# Designing a minibinder against a polyisoprenoid-binding protein

The target is a polyisoprenoid-binding protein from a Candidatus Rokubacteria bacterium.

Target sequence: MNAAPPRRAGAARADVTRMAPHGDTLVPASHPQEDTVTTTDRALQTWTIDPVHSSLEFSLEYMGISTFRTGFRAVEGSLTFDAARPEQSAVTASIPVGSVDVTNDRLMGRLMDPDLLGGKDHPTITFQSTQVEVADATRWKVTGDLTINGVTRPVVLDTHYLGQAKSPFSGKTAAGFRAETAIDRAAFGVTWNAAMDTGGAYLGERVHISLMMMAVRQD

Starting minibinder: MEEHEVEIVGIPMPDGRVIVKVFLDGKQIRSVLYDPRGRPLRRPDRKVDISDELRRRIERHVREWVRRYLREGPIPPITVRITAPPPR

Here is the predicted structure of the unmutated complex.
Amino acid sequence: MNAAPPRRAGAARADVTRMAPHGDTLVPASHPQEDTVTTTDRALQTWTIDPVHSSLEFSLEYMGISTFRTGFRAVEGSLTFDAARPEQSAVTASIPVGSVDVTNDRLMGRLMDPDLLGGKDHPTITFQSTQVEVADATRWKVTGDLTINGVTRPVVLDTHYLGQAKSPFSGKTAAGFRAETAIDRAAFGVTWNAAMDTGGAYLGERVHISLMMMAVRQD
Amino acid sequence: MEEHEVEIVGIPMPDGRVIVKVFLDGKQIRSVLYDPRGRPLRRPDRKVDISDELRRRIERHVREWVRRYLREGPIPPITVRITAPPPR
């Protein structure tokens, strides 16, 4: 059986290889001064979130005496990312609400209700970045629009860039990120709660979110 | 007269929308999501303290960039050098 490797014809994107601006700062006298437009040497690269090697977890106080902690089993999304220019990056992600990692069928059904995650009318949690601010080489603030239960609010992800590696098995380059944030449930219409006899609330308002993300570069 | 460097960066999304970021002298001044027909899905965020002339020329370059993107698909970032009077 002759299993010839597939030919890797280079994609014909070669016309984006211009290096430095061609800008000749001298404009002939017969031309009025106009804006000078140059194209950069490289397009920003697209990366795909790897759902197998990514995790999204959240937690909140439960009855004042415990922490309820779970996550979502599915995430998909993409980012345009270049470690040399992280401020030009963006990420978009989608999380099916029904992928919430609970084993109790009543809790799963309850979480889909409109006063919780609203998964029947709004089956997808989404995030779309709007700004990336660089504190240093590995610490970034990623601001974006988070949509839960049909409600959109800006959030800031405190992000740590972990680096890049090339898989010895696939030959693909992956990048790793850790991020954390917190939100208030009421801001997203996730308002269900109950009063405890002791005067406290059954569920905490503050939801802590922890992300471990891997993304694979799309050549 | 002041010389400015404007960068326009397009970030395609899987569903055919595009985020267009604009940097003025290295600082992000705009991030707008466009639908697949090239319409902005929300208004630009905040005024930047720049002259009306500079603002209008930036806006023209963004519109032209978006039209080109719609015709050709993903295109590389561009840099635009603009010389304009300072704000009053």

All structures and binding effects described here are computer predictions, not measurements.

## R60Y and P76L

Binder Arg60 sits in a helix and Pro76 in a loop. The starting design has no reliable pose, so neither has contacts to assign. If I introduce R60Y and P76L, does predicted binding go down?

Prediction: Yes, it drops. The variant also lacks a reliable pose, leaving no contacts to explain why. The starting design remains the template.

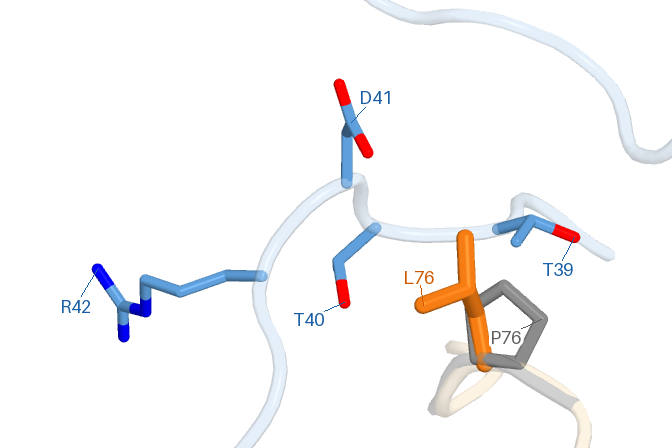
P76L near target Thr39 to Arg42, with the old binder overlaid on the new pose (old side chain gray, new one orange, target residues blue). The close-ups each come from a single predicted structure, whose polar contacts are dashed; the discussion ignores those that don't recur across predictions.

## I11S

Ile11 lies in the binder's first strand, with no dependable contacts. Should I11S be avoided?

Prediction: No, it greatly boosts modelled binding. A defined pose appears, with Ser11 resting against target Thr80 and hydrogen bonding to it. A small hydroxyl side chain probably suits this polar neighbor better than branched, oily isoleucine. This variant becomes the template.

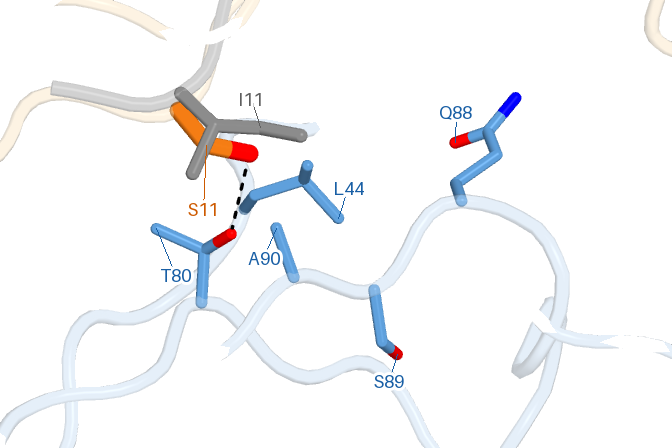
I11S with target Leu44, Thr80 and Gln88 to Ala90.

## E7D and R57E

Binder Glu7, in the first strand, forms a salt bridge with target Arg85. On the binder's helix, Arg57 pairs with target Asp35 and leans on Gln33. Are E7D and R57E expected to increase affinity?

Prediction: No; a large decrease is expected, and the pose becomes uncertain. Aspartate may be too short to reach Arg85, while Glu57 would put a negative charge beside Asp35. Either could be responsible.

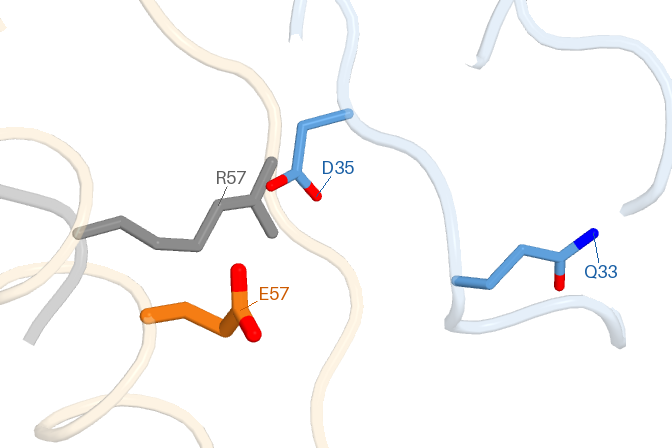
R57E with target Gln33 and Asp35.

## E7T and S11E

The template's Glu7 pairs with target Arg85, and its Ser11 bonds to target Thr80. If I introduce E7T and S11E, does predicted binding go down?

Prediction: Yes, it drops sharply, and no dependable pose remains. Threonine cannot form a salt bridge, and glutamate may be too large for serine's spot, though their effects cannot be separated.

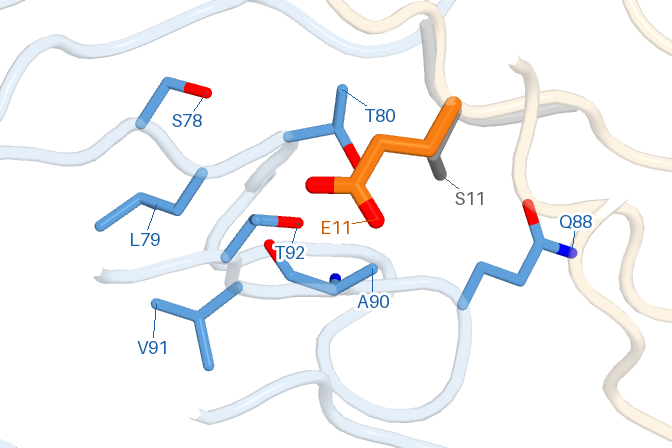
S11E with target Ser78 to Thr80, Gln88 and Ala90 to Thr92.

## Q28L

Gln28, in the binder's third strand, hydrogen bonds to the backbone of target Thr130 and lies against Gln131. Should Q28L be avoided?

Prediction: Yes, modelled binding drops. Leucine still touches Gln131 but cannot make the hydrogen bond. Binder Met13 gains contact with target Gln128, while binder Lys21 loses its bond to the target's Glu87 backbone. The lost polar contacts likely outweigh the added packing.

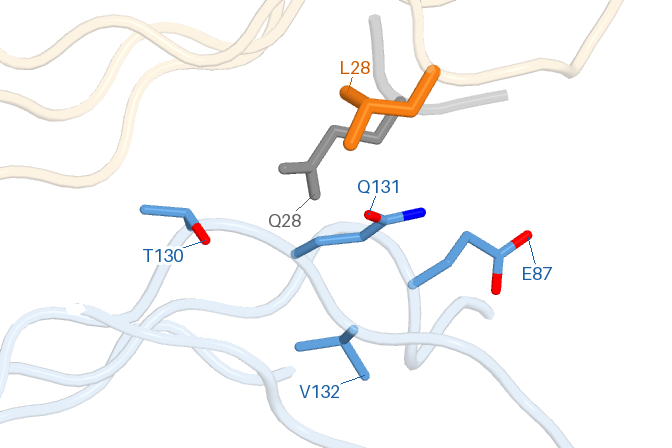
Q28L with target Glu87 and Thr130 to Val132.

## P14Q and Q28N

Binder Pro14 sits in a loop against target Ser78, and binder Gln28 contacts target Thr130 and Gln131. Are P14Q and Q28N expected to increase affinity?

Prediction: No; a decrease is expected. Gln14 keeps the Ser78 contact, but Asn28 loses the Thr130 bond and only grazes Gln131. The shorter amide probably lacks the reach, although losing proline's rigidity could also matter.

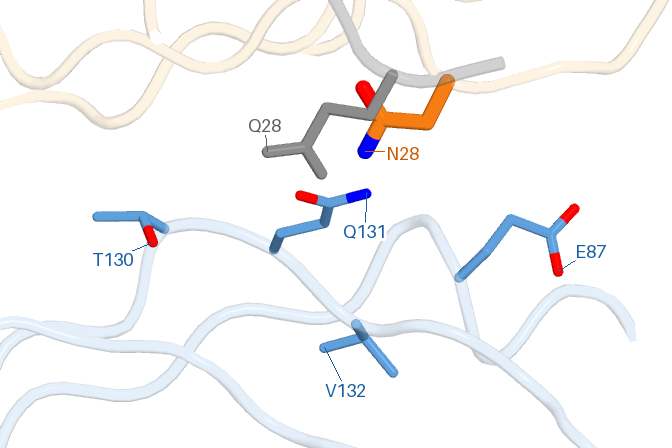
Q28N with target Glu87 and Thr130 to Val132.

## I19Q and S31A

Ile19, in the binder's second strand, rests on target Gln128. Ser31, in the third, touches target Thr130 and bonds to its backbone. If I introduce I19Q and S31A, does predicted binding go down?

Prediction: No, it goes up substantially. Gln19 hydrogen bonds to the backbone of target Ser129, and binder Met13 picks up the Gln128 contact. Ala31 only brushes Thr130, and binder Val9 leaves target Leu44. An amide reaching a strand's backbone is a plausible source of the gain, but neither change is tested alone. Both enter the template.

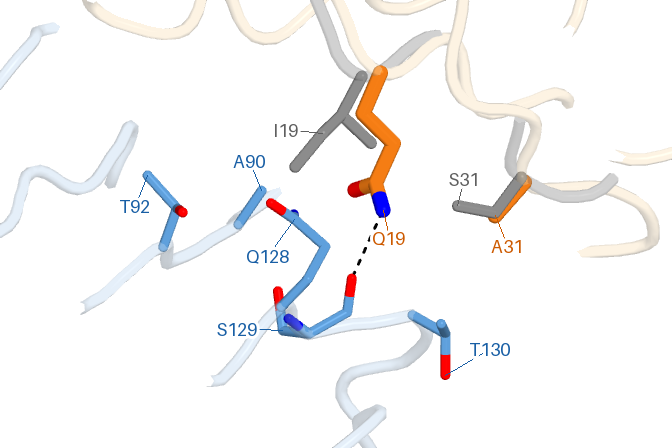
I19Q and S31A with target Ala90, Thr92 and Gln128 to Thr130.

## A31I and T83S

Binder Ala31 has only glancing contact with target Thr130, as does fourth-strand Thr83 with target Gln33. Should A31I and T83S be avoided?

Prediction: Not necessarily; the computed effect is about neutral. Ile31 fits against Thr130, while Ser83 has no lasting partner. Binder Val9 regains target Leu44, but binder Met13 loses target Thr92. These small trades may cancel, and the template stays as it is.

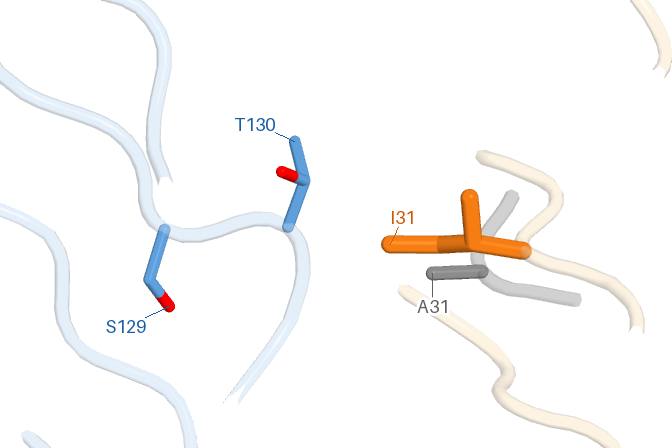
A31I with target Ser129 and Thr130.

## P74N and P77R

Binder Pro74, in a loop, makes no consistent target contact. Pro77, in the fourth strand, hydrogen bonds through its backbone to target Thr40. Are P74N and P77R expected to increase affinity?

Prediction: Yes, an increase is expected. Asn74 just grazes target Ala43. Arg77 pairs backbone to backbone with target Asp41, lies against Asp41 and Leu44, forms a salt bridge with Asp82, and hydrogen bonds to Gln88 and the Arg42 backbone. Binder Val9 also returns to Leu44.

Arginine offers a backbone NH that proline lacks, plus a long, positive side chain for an acidic patch. That suggests it drives the gain, though it is not tested alone. Both changes join the template.

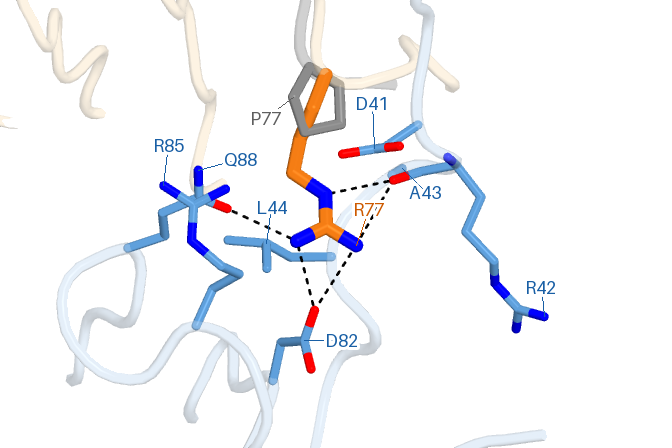
P77R with target Asp41 to Leu44, Asp82, Arg85 and Gln88.

## G10W and T79I

Binder Gly10, in the first strand, lightly touches target Leu44. Thr79, in the fourth, pairs with the backbone of target Thr38. If I introduce G10W and T79I, does predicted binding go down?

Prediction: Yes, it drops. Trp10 still hardly touches Leu44, while Ile79 keeps the pairing and adds contact with target Thr40. The pose shifts: binder Glu7 and Arg42 gain bonds to target Gln88 and Asp145, respectively, but binder Arg77 loses its backbone bond to Asp41. The added bulk may disturb the strand pairing.

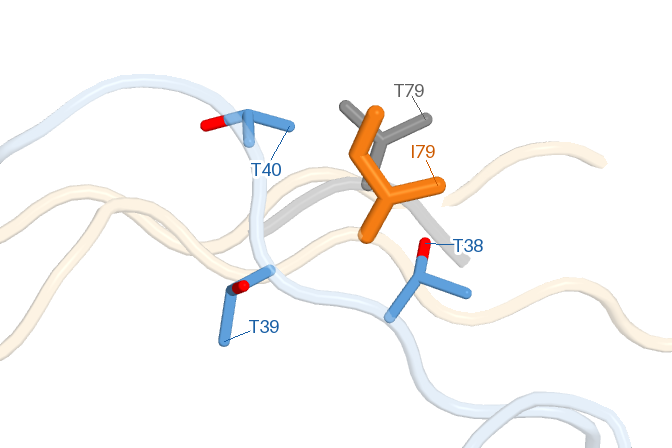
T79I with target Thr38 to Thr40.

## Q19T and P76H

Binder Gln19 bonds to the backbone of target Ser129, and loop residue Pro76 skims target Asp41 to Ala43. Should Q19T and P76H be avoided?

Prediction: Yes, modelled binding drops steeply. Thr19 has no stable contact, and His76 brushes only Ala43. The pose moves, adding the same Gln88 and Asp145 bonds as the previous variant and a contact between binder Ile75 and Ala43, but binder Lys21 lets go of target Glu87. Threonine is probably too short to replace glutamine, and the loop change may add to the loss.

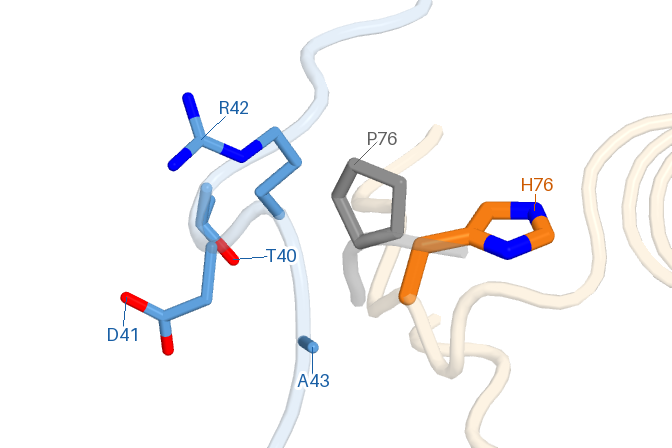
P76H with target Thr40 to Ala43.

## R81Y

Arg81, in the binder's fourth strand, pairs backbone to backbone with target Thr36. Is R81Y expected to increase affinity?

Prediction: No; little change is expected. Tyr81 keeps the pairing and adds packing against Thr36. This position seems to work mainly through its backbone, which both residues supply. The template keeps arginine.

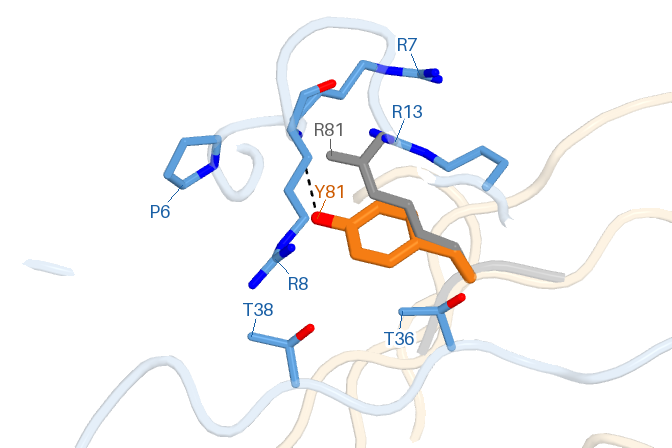
R81Y with target Pro6 to Arg8, Arg13, Thr36 and Thr38, with the old binder overlaid on the new pose.

## E7I and K21R

Binder Glu7 pairs with target Arg85. Lys21, in the binder's second strand, bonds to the backbones of target Glu87 and Ser89. If I introduce E7I and K21R, does predicted binding go down?

Prediction: Yes, it falls sharply. Arg21 keeps both bonds and adds packing and a backbone bond at target Gln88, while Ile7 only grazes Arg85 and Gln88. The missing salt bridge is the likelier cause, consistent with the other Glu7 replacements, though each comes with a second change.

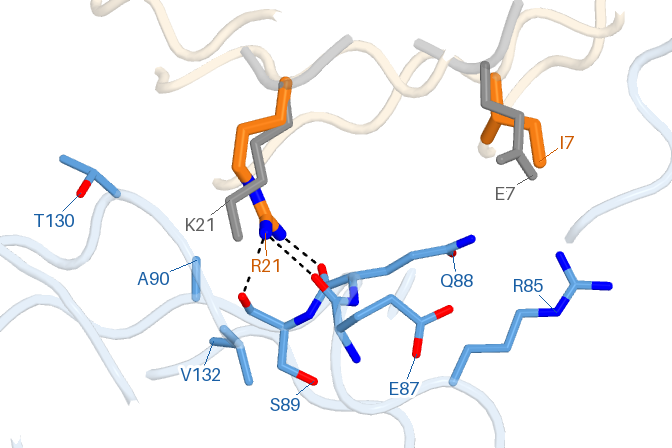
K21R and E7I with target Arg85, Glu87 to Ala90, Thr130 and Val132.

## S11H and I82F

Binder Ser11 bonds to target Thr80, and fourth-strand Ile82 sits against target Asp35. Should S11H and I82F be avoided?

Prediction: Yes, modelled binding drops heavily. His11 touches target Leu79, Thr80 and Ala90 and hydrogen bonds to Thr80 and Thr92, while Phe82 stays on Asp35. Binder Glu7 gains a bond to target Gln88, but binder Arg77 loses both its backbone bond and its packing with Asp41. Either larger ring may push the binder out of its fit, despite the new contacts.

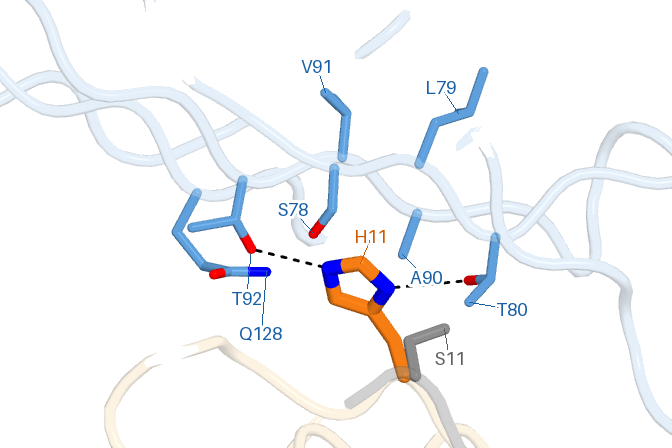
S11H with target Ser78 to Thr80, Ala90 to Thr92 and Gln128.

## K21A and Q28M

Binder Lys21 bonds to the target backbone at Glu87 and Ser89. Binder Gln28 does so at Thr130 and also touches Gln131. Are K21A and Q28M expected to increase affinity?

Prediction: No; a large decrease is expected, with no reliable pose. Neither new side chain can donate a hydrogen bond, so the pair probably removes neighboring anchors together.

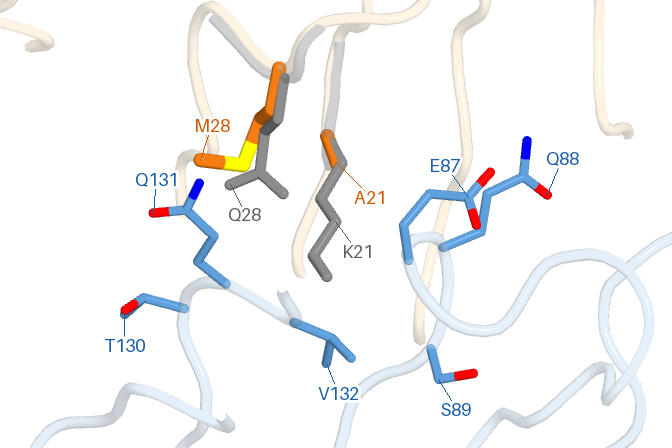
Q28M and K21A with target Glu87 to Ser89 and Thr130 to Val132, with the variant overlaid on the template's pose.

## The best design

The best design carries I11S, I19Q, S31A, P74N and P77R. It has a confidently modelled interface and is predicted to bind far better than the start.

Final sequence: MEEHEVEIVGSPMPDGRVQVKVFLDGKQIRAVLYDPRGRPLRRPDRKVDISDELRRRIERHVREWVRRYLREGNIPRITVRITAPPPR

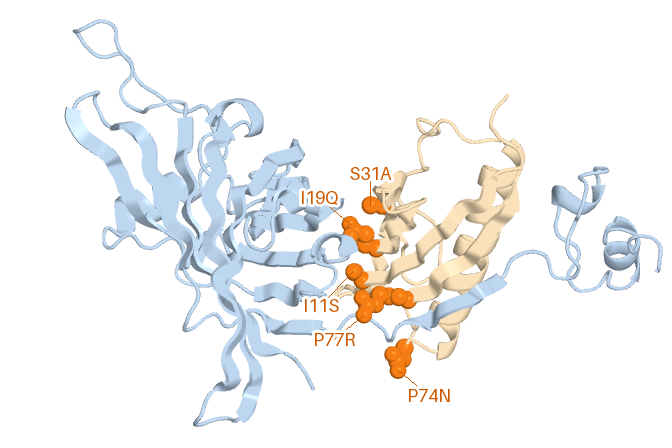
The whole final complex, with the target pale blue, the binder pale orange and the side chains that differ from the start as orange spheres.

## What this target wants from a binder

The predictions favor strand pairing supported by well-placed polar side chains. Binder positions 77, 79 and 81 pair with the backbones of target Asp41, Thr38 and Thr36, and position 81 accepts either arginine or tyrosine.

The favored charges are Glu7 facing target Arg85, Arg77 facing target Asp82, and helix residues Arg57 and Arg60, helped by His61, around target Asp35. Position 11 does best with a small serine beside target Thr80. Long hydrogen bond donors, Gln19, Lys21 and Gln28, reach the target backbone at Ser129, Glu87 and Ser89, and Thr130. Binder Val9, Met13, Phe23, Ile78, Val80 and Ile82 supply the surrounding packing.

The predictions argue against replacing Glu7, reversing the charge at 57, enlarging Ser11, or making the donors at 19, 21 and 28 shorter or nonpolar, although most of that evidence comes from paired changes. Extra contacts are not favored when they cost an existing salt bridge or backbone hydrogen bond.